The starting design is a 63-residue minibinder against BioD, the ATP-dependent dethiobiotin synthetase of Mycobacteriales. Its first two strands pair with target strands through backbone hydrogen bonds, while its helix rests against a largely hydrophobic surface. All structures and binding effects described here are computed, not measured in a laboratory.

Target sequence: LPPLGRDEAVAVVRQASGAVLVEGAGGVLVRLGVDRNRTPFTLVDLAADLDAPVVVVADPALGTLNHTELTVRALEAGGVACAGIVLSRWPDAPGLAERCNLDDLPEVTGVPIVGRIPDGAAALPPARFAAAAPSWFDGAWLSARSRR

Starting binder: MRPRTIVIAPTLDDDDDARVRAPLLADDDEPVTVIAFDPDDDGTGTLTITTDDGVRRFRYEVR

Backbone model:
């Protein structure tokens, strides 16, 4: 198999047309690829090279305060600011842990929560997805980013 | 006319389709390209490019 190096990964992203969403593996320090000299790169490296806003996606369950703070600090250590946190798989009936995490995450990380995507969102029929999706995200945050 | 690239940093692996996050870019009907990097435990990875026209996958060496 061919290697995929850091500069090649950046080129793939920059050559894509239209609006581009770049998603890494879980954990920002996971090795995403290596070049021909076996020099690895991570999502932190890619985000820095692209100079693109980074949104952290976190599970709302127990443990997320720790995992999310570690993620934000790793981004900061690499010179990359986190623009927002999105909670994934938000349950229909959130328990105490999920509600507490929602309140605590911005304080612990210094980063606002900008969305909550409901559990099962990927299974929604397209029309239902399109109708519901605007409600999942902070409209003021989306407007400030999109319309500048 | 803003930068049309956003980087998604999951704290942990999850099974959600990356496209559920596409509305983070949406302020109109502009199509969104999703580019995902998925390293596997066997020293390989998959680069997946998803557009309105379909999905393209490229295997590569991570180690």
């Amino acid at each position: 198999l061919p290697p995929l190096g850091r500069d090649e990964a950046v080129a793939v992203v920059r050559q894509a047309s239209g609006a581009v969403l770049v998603e890494g593996a879980g954990g920002v320090l996971v090795r995403l690829g290596v070049d021909r000299n076996r020099t690895p790169f991570t999502l932190v490296d890619l985000a820095a090279d692209l100079d693109a806003p980074v949104v952290v996606v976190a599970d709302p369950a127990l443990g997320t305060l720790n995992h999310t703070e570690l993620t934000v600090r790793a981004l900061e250590a690499g010179g990359v600011a986190c623009a927002g946190i999105v909670l994934s798989r938000w349950p229909d009936a959130p328990g105490l842990a999920e509600r507490c995490n929602l309140d605590d995450l911005p304080e612990v990380t210094g980063v606002p929560i900008v969305g909550r995507i409901p559990d099962g969102a990927a299974a929604l029929p397209p029309a239902r997805f399109a109708a519901a999706a605007p409600s999942w995200f902070d409209g003021a945050w989306l407007s400030a980013r999109s319309r500048r | 006319m803003r930068p049309r690239t956003i980087v998604i940093a999951p704290t942990l692996d999850d099974d959600d389709d990356a496209r559920v996050r596409a509305p983070l870019l949406a302020d109109d009907d502009e199509p969104v390209t999703v580019i995902a990097f998925d390293p596997d435990d066997d020293g390989t990875g998959t680069l997946t490019i998803t557009t309105d026209d379909g999905v393209r996958r490229f295997r590569y060496e991570v180690r």

Each variant mutates the parent sequence, meaning the best binder so far.

A9V+R19V ranks worse than the starting design. In the binder's first strand, valine keeps the backbone pairing of A9 but trades target V56 for V28, L43 and V54, while binder V7 loses target L43. The branched side chain may crowd its neighbour, though the helix also changes, with V19 reaching target I117 and A122.

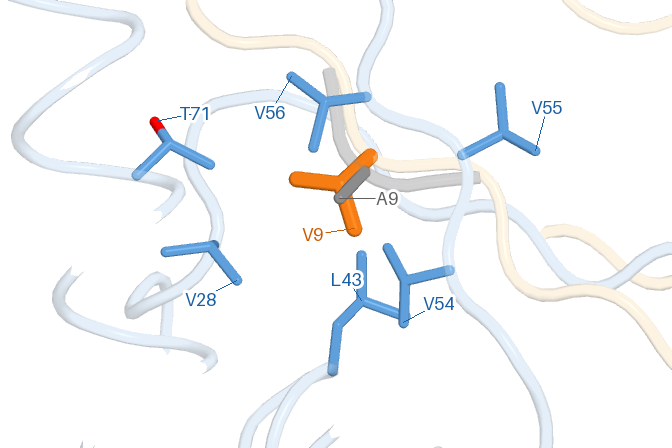
A9V near target V28, L43 and V54, with the old side chain gray, the new one orange and target residues blue. Here and below, any dashes link polar atoms that lie close in one sampled model; the description keeps to bonds found in a majority of the models.

The predicted effect of R2P+T11E is negative. Binder T11 sits in a loop against target A58, H67, T68 and T71. Glutamate hydrogen-bonds to H67 but gives up the rest of that packing, perhaps being too long for the site. Binder position 2 also loses target S146 and R148.

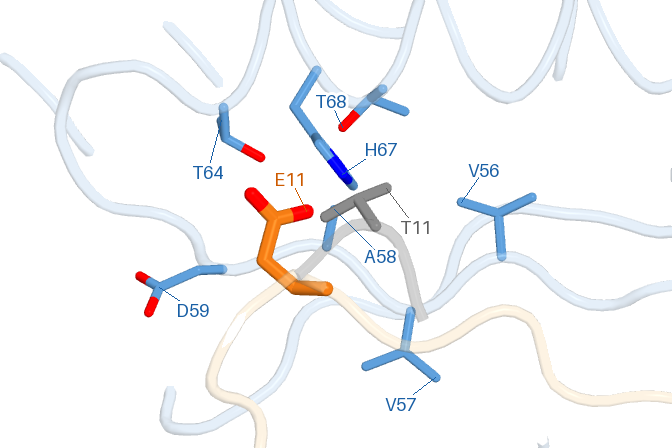
T11E beside target D59, H67 and T68.

R2K+F37K scores far below the parent sequence. F37, in the binder's second strand, normally fits among target L4, A9, V22, L32 and L46, an unwelcoming place for a charge. The variant adopts a different pose, with K37 against target V57 and K2 lacking a steady partner.

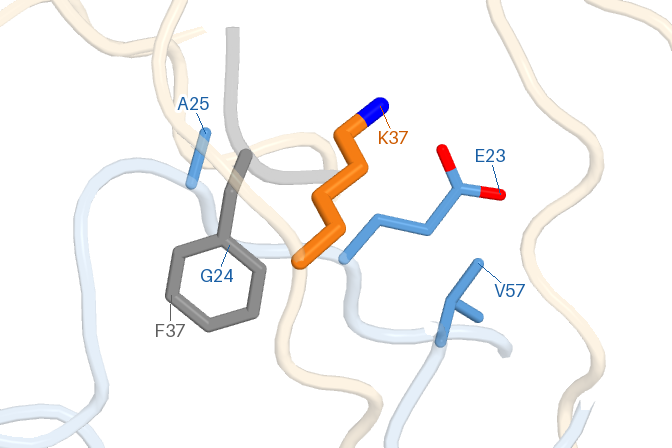
F37K near target G24 and V57, with the old binder laid onto the new pose.

A22P+E61A is expected to hurt binding. Binder position 22 still only grazes the target, and A61 keeps its contact with target L1. Proline may strain the binder's helix, and the first strand loses contacts with target G24, V56 and V57, but the cause is unclear.

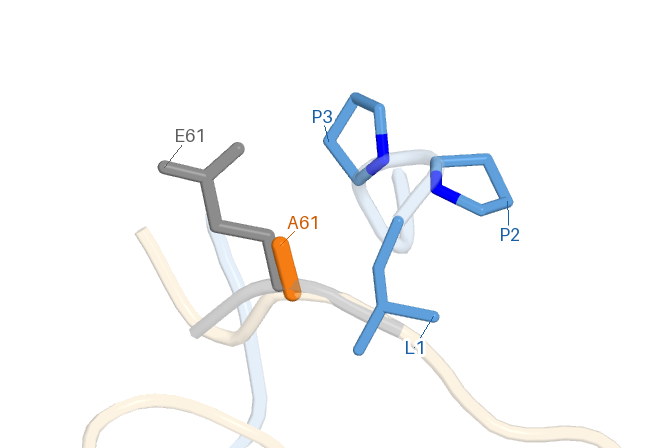
E61A alongside target L1, P2 and P3.

T5V+R21Y is predicted to stabilize the complex and becomes the parent sequence. Binder V5 replaces a hydroxyl with a methyl, keeping target A52 and exchanging V20 for V13. In the helix, Y21 gives up a salt bridge to target E23 but adds I117 to its contact with V57. Both mutations plausibly suit their nonpolar surroundings, though neither is tested alone.

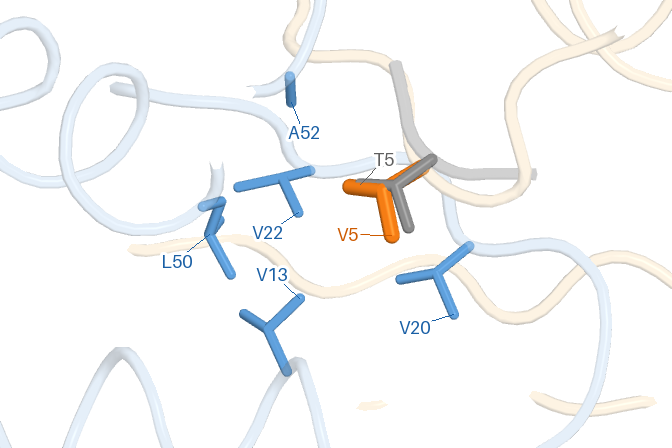
T5V among target V13, V20 and A52.

I6L+I35V ranks better and is carried forward too. Both binder strand positions keep their backbone pairing, yet L6 stops touching target L21 and V55, and V35 leaves target V12, V13 and V20. Nearby, binder R4 gains a backbone hydrogen bond to target G18. Lost packing does not explain an improvement, but the strands may settle more easily.

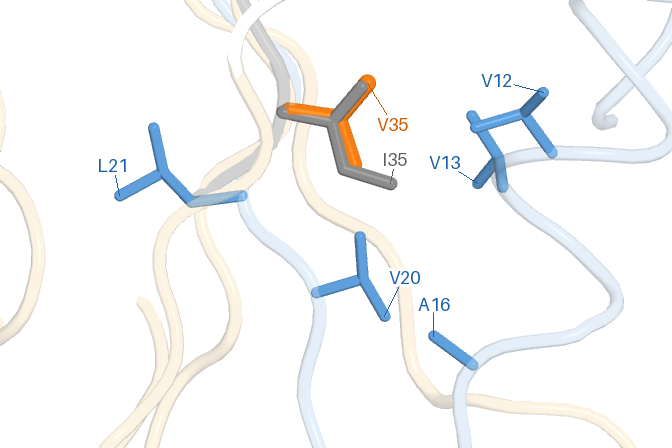
I35V near target V12, V13 and V20.

For T11L+Y60R, the predicted effect is strongly negative. Binder L11 occupies the threonine's site but has no hydroxyl, and hydrogen bonding to the target backbone at G27 and V57 is reduced. In the binder's fourth strand, R60 keeps target L32 but loses the tyrosine's contact with target L4. Either loss could matter.

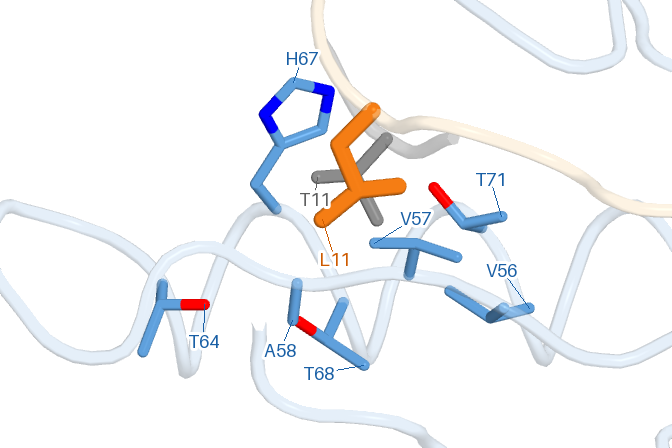
T11L among target V57, H67, T68 and T71.

D28E+Y60R ranks far worse. The longer acid at binder position 28 still touches target A130, whereas R60 no longer packs against target L4 or L32, keeping only a hydrogen bond to the latter's backbone. Removing the aromatic ring seems the likelier cause.

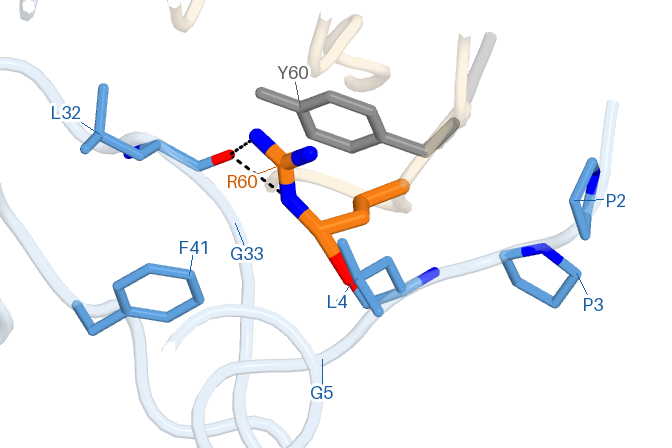
Y60R near target L4, L32 and F41.

Y60R+E61R scores about level with the parent sequence, which is retained. Here binder R60 lies along target P2, P3 and L4 and forms a salt bridge with E8, while binder R61 adds hydrogen bonds to the target backbone at L1 and L4. These gains may offset the missing tyrosine.

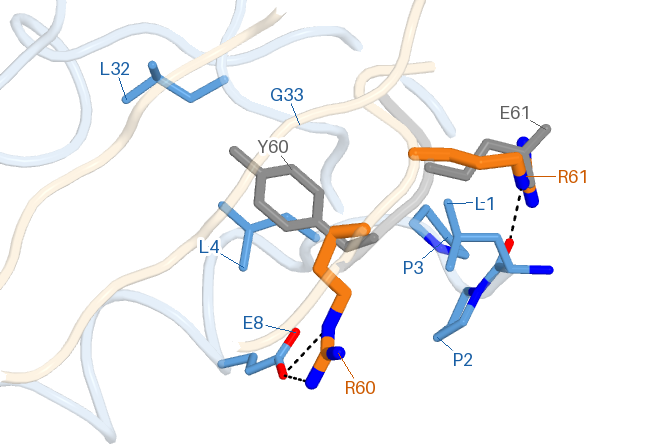
Y60R+E61R beside target L1, L4 and E8.

T11L+P23A is predicted to destabilize the complex. Binder L11 again loses the backbone bond to target G27. In the helix, P23 rests against target F129, A133 and F137, a patch that the smaller alanine only skims, so both mutations may contribute.

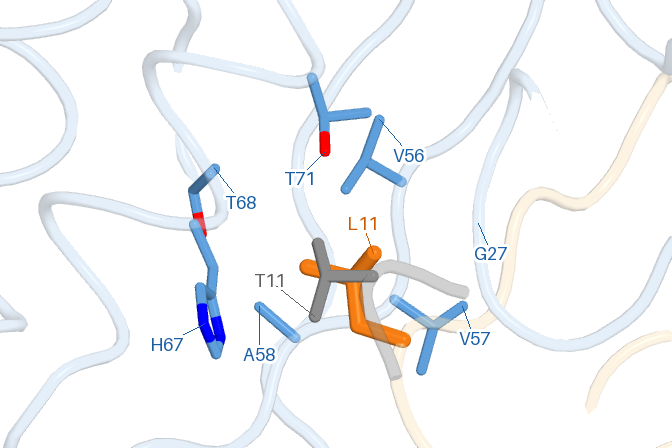
T11L with target G27, V57 and H67.

D27L+Y60R scores below the parent sequence. Binder loop position 27 makes little contact as either residue. R60 again pairs with target E8 while leaving L32, which suggests that this salt bridge does not by itself assure a good replacement for tyrosine.

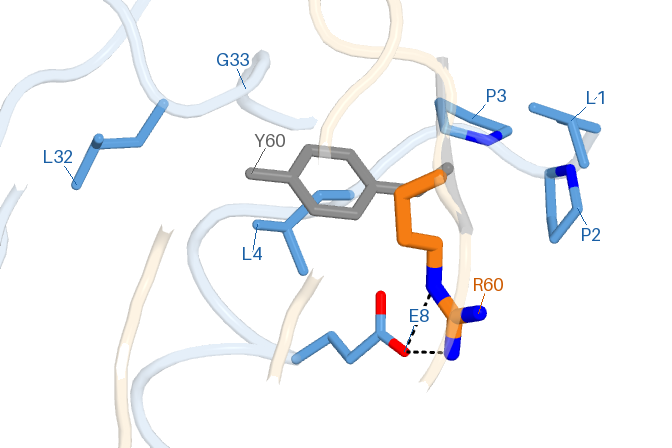
Y60R with target L4, E8 and L32.

P10V+P23W is expected to hurt considerably. At the end of the binder's first strand, V10 loses the backbone bond to target G27. Binder W23 reaches target P134 but loses F129 and a backbone hydrogen bond to R145. The prolines may set local shapes that these replacements cannot hold.

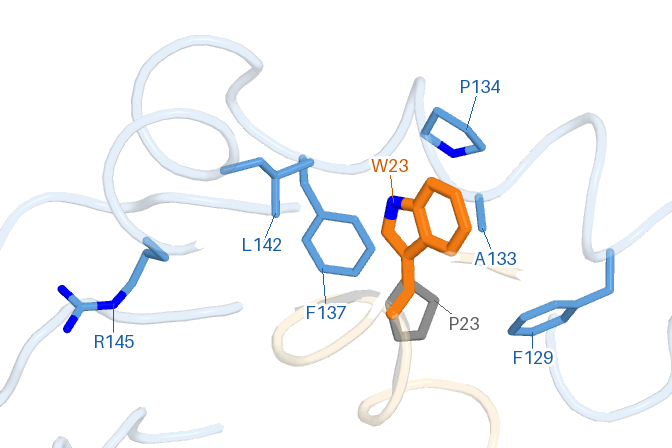
P23W near target F129, P134 and F137.

R2H+P3G leaves the ranking essentially unchanged and is not kept. Binder H2 removes a positive charge near target R14, while G3 gives up proline's packing against target R14, A16 and V20. The effects may cancel, or this end of the binder may matter little.

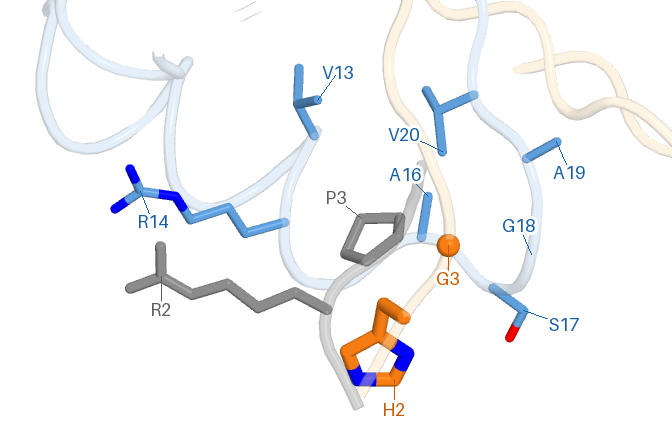
R2H+P3G beside target R14, A16 and V20.

F37K+Y60M is predicted to destabilize the complex greatly. Binder K37 retains only target L32 from the phenylalanine's hydrophobic cluster and loses its backbone pairing with target E23 and A25. Binder M60 touches target L4 and F41 but releases L32. Both variants containing K37 fare very poorly, casting suspicion on the lysine without isolating it.

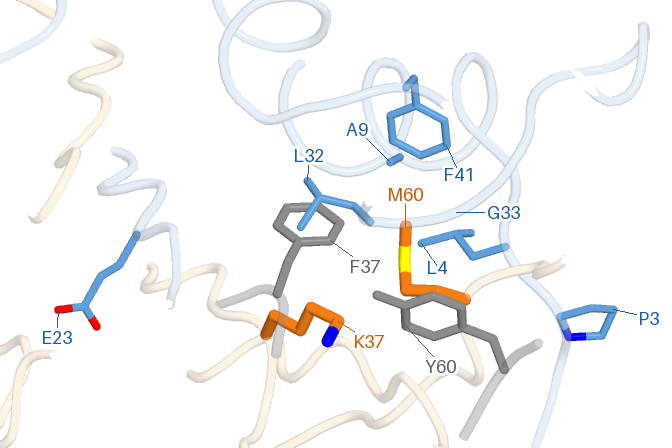
F37K+Y60M among target L4, E23, L32 and F41.

With R2Q+F37L, the predicted effect is neutral, and the parent sequence stays. Binder Q2 removes the like charge near target R14. L37 packs only against target L32, as lysine does in the previous variant, but preserves the backbone bonds to E23 and A25. Nonpolar character and intact pairing may therefore matter more than the ring.

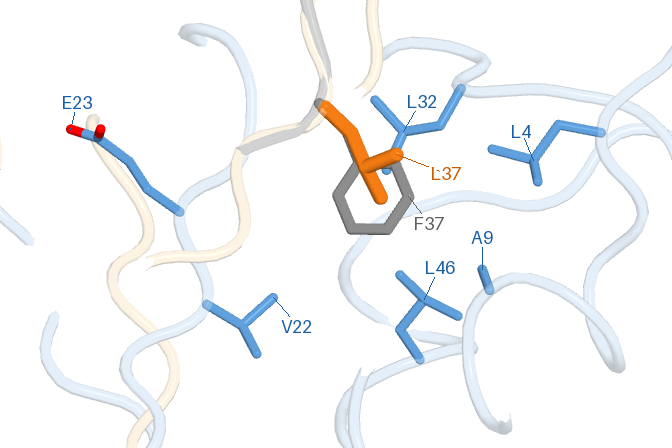
F37L among target V22, L32 and L46.

R4K+L12N ranks about the same and is not adopted. Binder K4 preserves the charge, the backbone pairing with target G18 and V20, and the contact with target R148. In the binder's loop, N12 lets go of target H67 at little apparent cost.

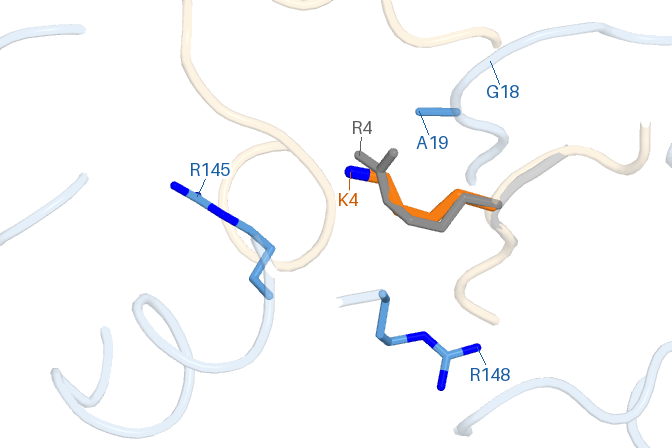
R4K near target G18, A19 and R148.

The best design overall carries T5V+I6L+R21Y+I35V. It ranks better than the start, and its interface is predicted with confidence.

Final binder: MRPRVLVIAPTLDDDDDARVYAPLLADDDEPVTVVAFDPDDDGTGTLTITTDDGVRRFRYEVR

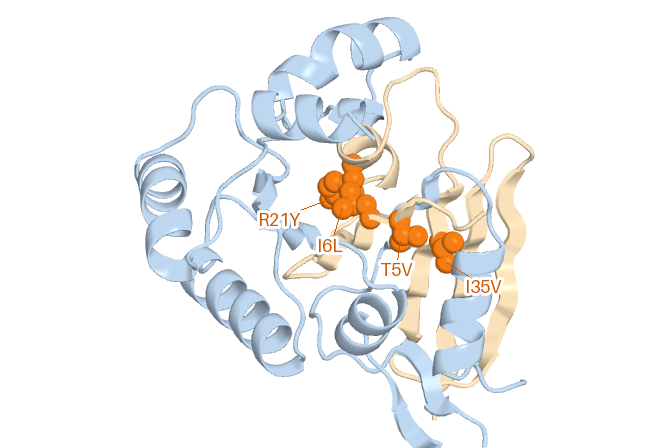
The whole final complex, with the target pale blue, the binder pale orange and side chains that differ from the start as orange spheres.

Against BioD, the predictions favor a binder that pairs its backbone with the target through positions 4 to 11 and 33, 35 and 37. Along these binder strands they favor modest nonpolar side chains: V5, L6, A9 and V35. On the binder's helix, they favor Y21 against target V57 and I117, and P23 against target F129, A133 and F137. Because the mutations come in pairs, each individual preference remains an inference.

Binder position 11 appears to suit a small, hydrogen-bonding threonine, preceded by proline, and position 37 a hydrophobic phenylalanine or leucine. Tyrosine at binder position 60 spans target L4 and L32, and arginine matches it only alongside E61R. Binder positions 2, 3, 4 and 12 look more tolerant. The predictions argue against lysine at 37, glutamate or leucine at 11, replacing the prolines at 10 and 23, and mutations that disrupt the central strand pairing.